The target is a bacterial YbaK/aminoacyl-tRNA synthetase-associated domain-containing protein: MTKNNYQTGDDIYSILHSLNIPFVEYTHPPLHTAEEAIPYSKHIKGGKSKNLFLRNRKGNHHYLVIIEHTKMIDLKKLTQTLNETPLSFASPERLMKYLDITPGSVTPLGLINDINKEVQVIIDDDLLLHEYLSYHPNINTATLELRKDDFVKFLQWSGQKMYSIDLSTYQVK

The starting design is a 64-residue minibinder: GYTITIRIQEYPFTGDDGKRYRLYDIIITIIDPNGDIYEYTLFYYRAEDDPELKPAQSFVFYKR

The binder's strands and loops cover a chemically mixed site. The target offers hydrophobic surface at M72, I73, L75 and F89, positive charges at K50, R55 and R94, a helix bearing A34, A37 and I38, and loops around H32, H69 and G104. Every structure and binding effect here is computed, not measured. Each design is made from, and compared with, the baseline, meaning the best so far.

Which direction does affinity move with Q9H and F61A? Downward, by prediction. On the binder's first strand, H9 still touches target M72 but loses glutamine's hydrogen bond to the target's I73 backbone. On the fourth strand, alanine gives up the ring's contact with target H69 and only grazes S41. Either loss could be responsible, and the starting design remains the baseline.

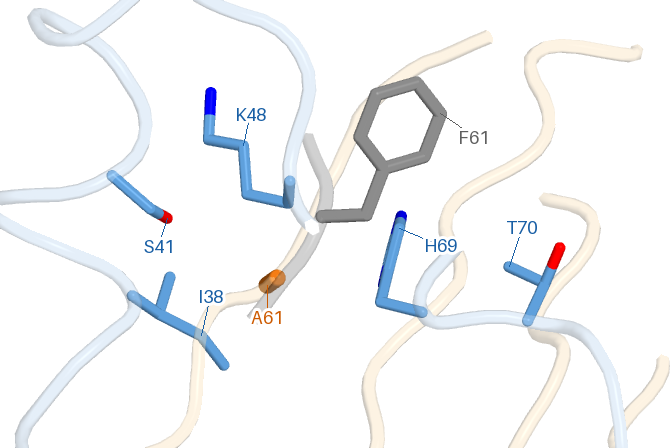
F61A is shown near target S41 and H69, with the old side chain gray, the new one orange and target residues blue. In every panel, a dashed line is a polar contact in that particular model; only those that persist from model to model count as bonds in the text.

Can you say whether D25M with P55H damages the interface? Yes, predicted binding suffers badly. Binder D25, on the second strand, forms a salt bridge with target K50, while the loop residue P55 rests against target H32. The swaps remove both a charge and proline's backbone restraint. No reliable bound arrangement emerges, so the pair is dropped without either swap being singled out.

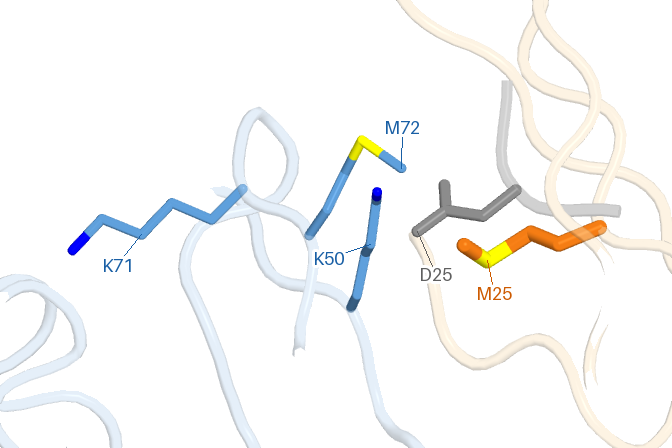
D25M is shown with target K50, K71 and M72.

Does binding get worse or better with Y11F? Better, the prediction says. This first-strand tyrosine lies against target I73, L75 and F89 and hydrogen-bonds to the I73 backbone. Phenylalanine loses that bond but keeps all three neighbors, and elsewhere binder S58, V60 and F61 gain contacts. A plain ring suits a hydrophobic patch, though the benefit may come from the wider rearrangement. Y11F joins the baseline.

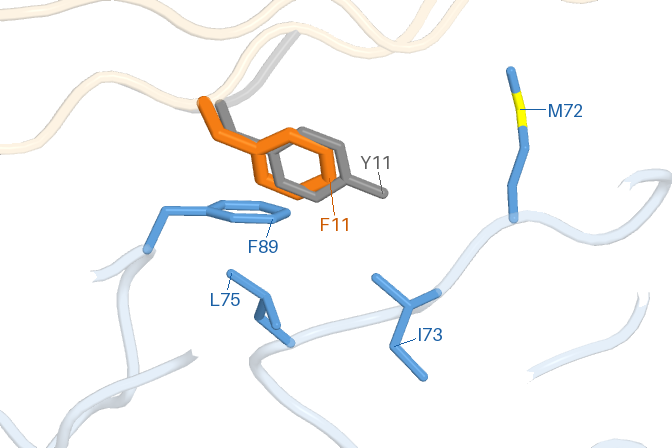
Y11F is shown among target I73, L75 and F89.

Does F59R strengthen the binder's hold? No, modelled binding gets weaker. In the current baseline, this loop phenylalanine lies against target H32 and T33, with a backbone hydrogen bond to target L31. Arginine finds no lasting contact, perhaps because a flexible, charged chain has no partner there to hold it in place. The baseline keeps F59.

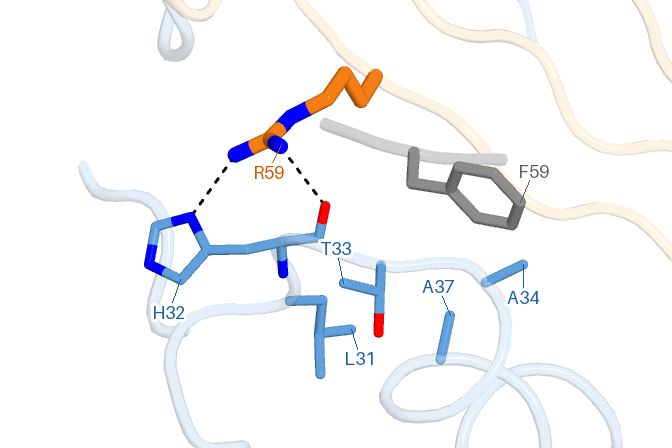
F59R is shown beside target L31, H32 and T33.

Would L23K be a step backward? Yes, a large one in predicted binding. Leucine on the binder's second strand touches target F89, and with lysine the binder can no longer be placed with confidence. A plausible reason is the cost of pulling a charge out of water and into a hydrophobic contact. Leucine stays.

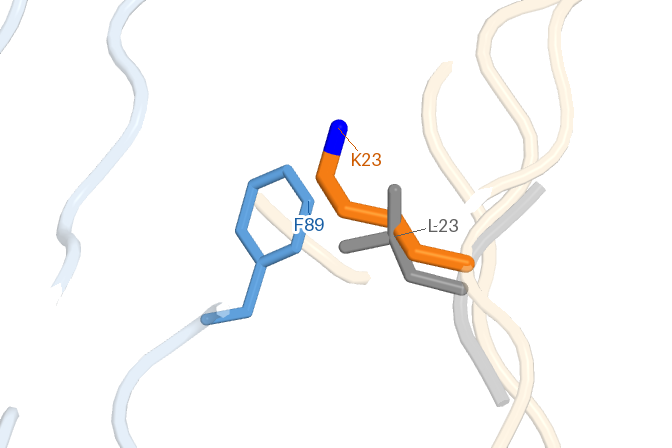
L23K is shown next to target F89.

How would you classify the effect of Y62S on affinity: enhancing, neutral or detrimental? Enhancing, as computed. The fourth-strand tyrosine leans on target H69, whereas serine hydrogen-bonds to it. Binder T41 also gains hydrogen bonds to that histidine's side chain and backbone, suggesting that the smaller residue lets polar groups settle around it. Y62S is carried forward.

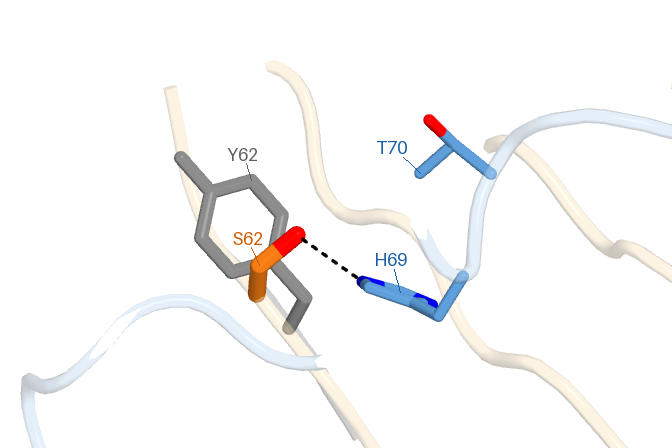
Y62S is shown with target H69 and T70.

Which way does affinity move with Y40L and F59P together? Upward, in the prediction. On the third strand, leucine keeps tyrosine's contact with target I38 and adds A34. In the binder's loop, proline retains target T33 and A37 and adds H32, while giving up A34 and the backbone bond to L31. Compact nonpolar residues may fit this helix and its neighboring loop better, but the credit cannot be divided. Both swaps enter the baseline.

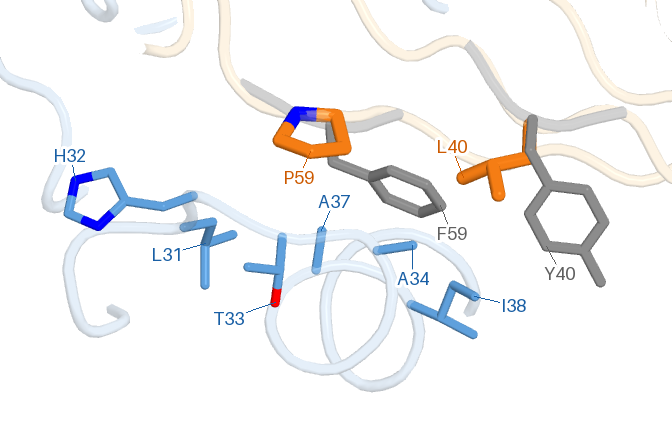
Y40L and F59P are shown along target H32, T33, A34, A37 and I38.

Would you expect D16Y to damage the interface? Yes, computed binding suffers greatly. The binder's loop aspartate makes salt bridges with target R55 and R94. Tyrosine loses both and instead touches target E93. That contact apparently cannot replace a negative charge paired with two arginines, and D16 is retained.

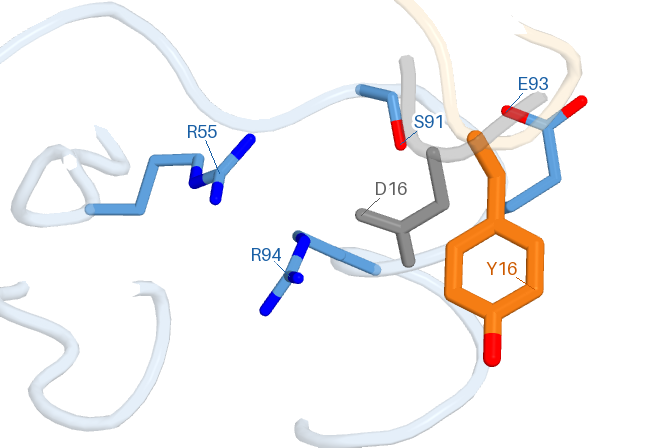
D16Y is shown near target R55, E93 and R94.

Is binding worse or better with P59Y? Far worse, by prediction. The binder's loop proline fits against target H32, T33 and A37, while the tyrosine design has no dependable bound structure. Lost loop rigidity may contribute. Bulk alone is a poor explanation, since earlier baselines accommodate phenylalanine here. Proline stays.

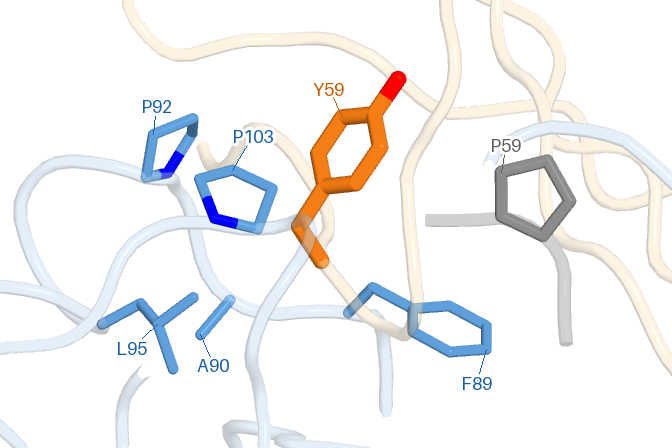
P59Y is shown with the old binder laid onto the new pose, near target F89, P92 and P103.

Do D25Q and Y44T strengthen the hold on the target? No, it is predicted to become much weaker. Binder Q25 still hydrogen-bonds to target K50, but the salt bridge is gone. On the third strand, T44 loses tyrosine's bond to the target's H32 backbone and finds no stable substitute. The missing charge is a reasonable suspect, although this design does not isolate it. Neither swap is kept.

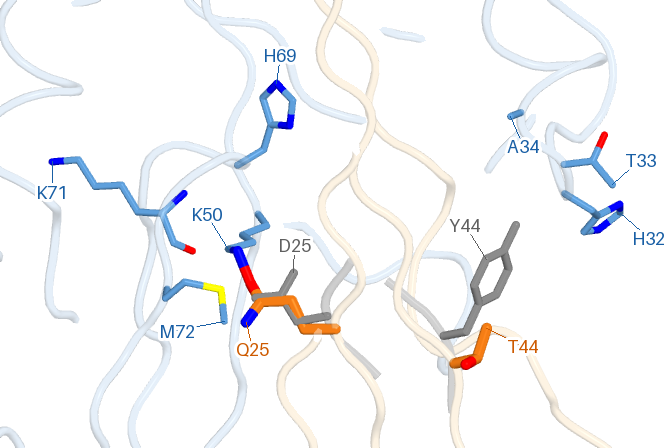
D25Q and Y44T are shown with target H32, K50 and M72.

Would T41L set the binder back? No, in predicted binding it is more like standing still. The third-strand threonine hydrogen-bonds to target H69. Leucine's side chain cannot, but it touches both H69 and K50 on the target. Added packing may offset the lost polar bonds, and the baseline is unchanged.

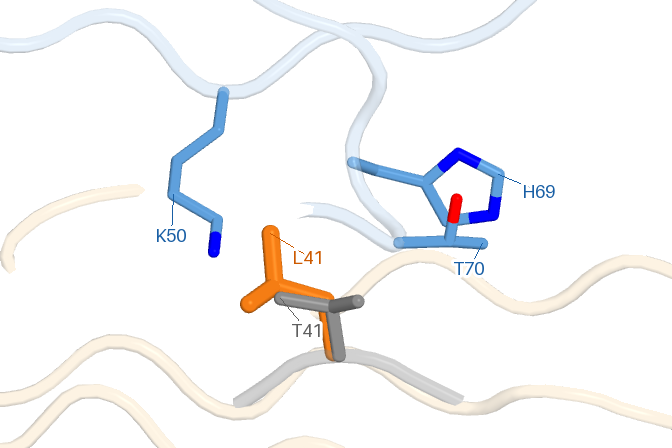
T41L is shown beside target K50, H69 and T70.

Is F43L enhancing, neutral or detrimental for affinity? Neutral, as modelled. The third-strand phenylalanine contacts target K50, L52 and F89, whereas leucine only brushes the first two. The contacts do not explain why this loss costs so little. F43 remains in the baseline.

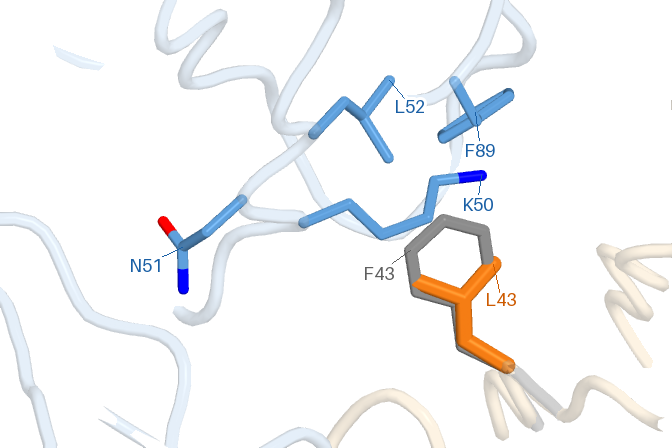
F43L is shown among target K50, L52 and F89.

Where does affinity go with F13M? Nowhere much; the prediction stays put. Methionine on the first strand covers the same target residues as phenylalanine: F89, A90 and S91. A sizable nonpolar side chain seems sufficient, with or without a ring. The baseline keeps F13.

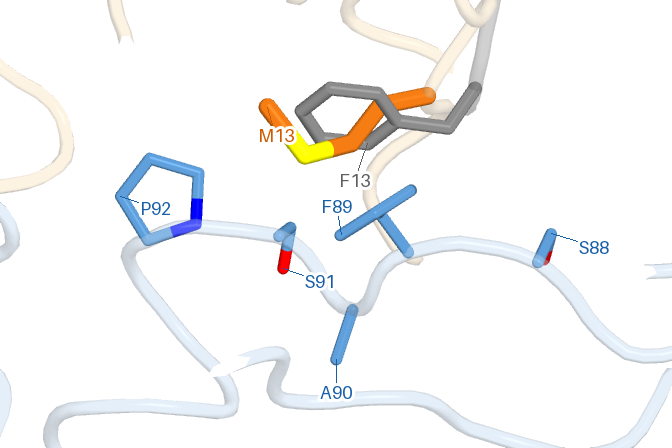
F13M is shown against target F89, A90 and S91.

Can you tell whether L40K harms the interface? Yes, binding is expected to suffer. Binder L40 spans A34 and I38 on the target helix, and lysine keeps only I38. The earlier tyrosine also reaches only I38 in some baselines, but lysine adds a charge that this nonpolar surface probably suits poorly. Leucine is retained.

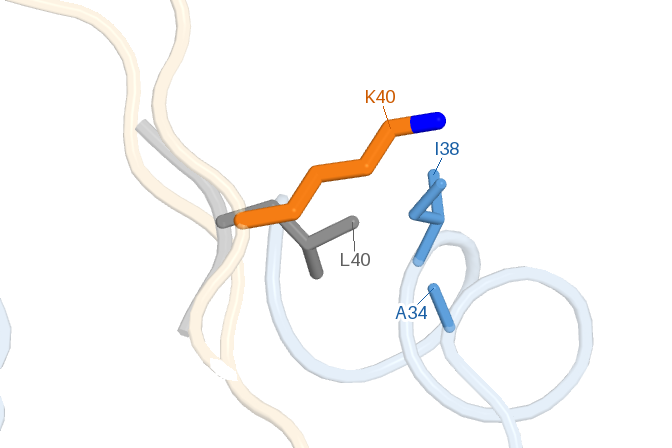
L40K is shown facing target A34 and I38.

Does Y44L make binding worse or better? Most likely neither, according to the prediction. Leucine loses the third-strand tyrosine's hydrogen bond to the target's H32 backbone and makes no persistent contact. That bond therefore looks dispensable, which points toward D25Q as the costly half of the earlier pair, though leucine and threonine need not behave alike. The baseline stands.

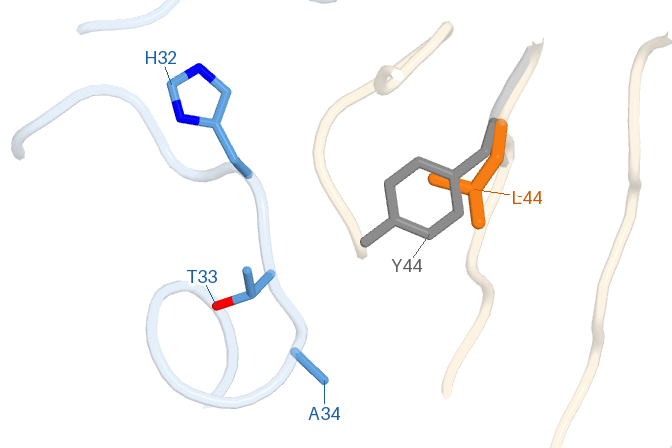
Y44L is shown near target H32, T33 and A34.

Does F11Y tighten the binder's grip? No, predicted binding stays roughly where it is. Tyrosine restores the hydrogen bond to the target's I73 backbone and keeps the contacts with I73, L75 and F89. Phenylalanine's earlier advantage thus seems to depend on the rest of the binder, since the hydroxyl is tolerated here. F11 stays.

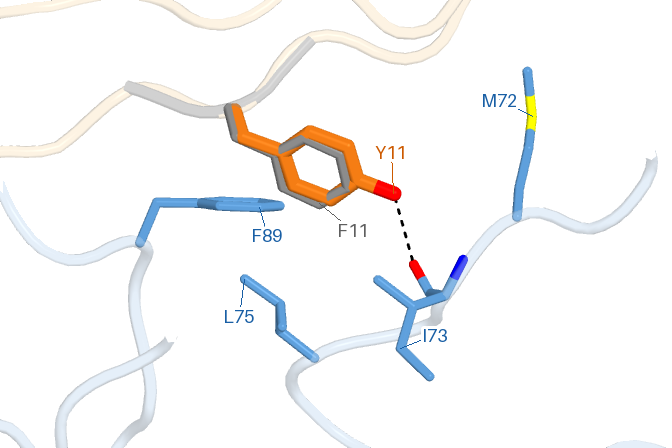
F11Y is shown among target I73, L75 and F89.

The best design carries Y11F, Y40L, F59P and Y62S. It has a confidently modelled interface and is predicted to bind far better than the start: GYTITIRIQEFPFTGDDGKRYRLYDIIITIIDPNGDIYELTLFYYRAEDDPELKPAQSPVFSKR

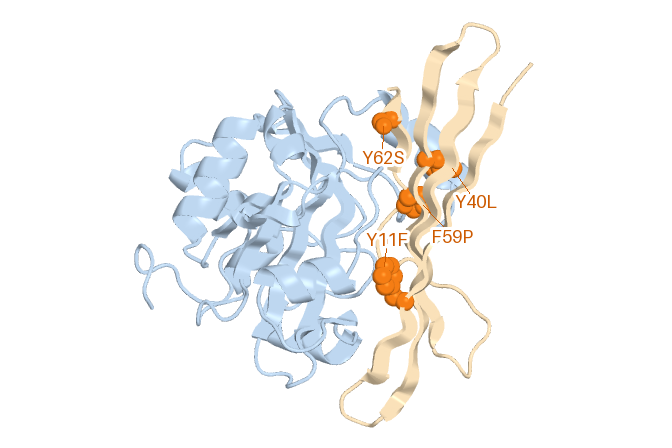
The whole final complex is shown with the target pale blue, the binder pale orange and the side chains changed by Y11F, Y40L, F59P and Y62S as orange spheres.

What, then, does this target want from a binder? The predictions favor hydrophobic cover around target F89: an aromatic ring at binder position 11, phenylalanine or methionine at 13, and leucine at 23. They favor negative charge opposite the target's basic residues, most clearly binder D16 against R55 and R94, and probably binder D25 against K50, although D25 is changed only in paired swaps.

Along the target's helix and adjoining loop, the favored combination is binder L40 with P59. Beside target H69, a small hydrogen-bonding serine at binder position 62 fares better than tyrosine. Binder Q9 and F61 are worth keeping, with their separate roles unresolved, while positions 41, 43 and 44 each accept leucine with little predicted change. What the predictions discourage in the binder is lysine at 23 or 40, arginine or tyrosine at 59, and giving up the aspartate salt bridges.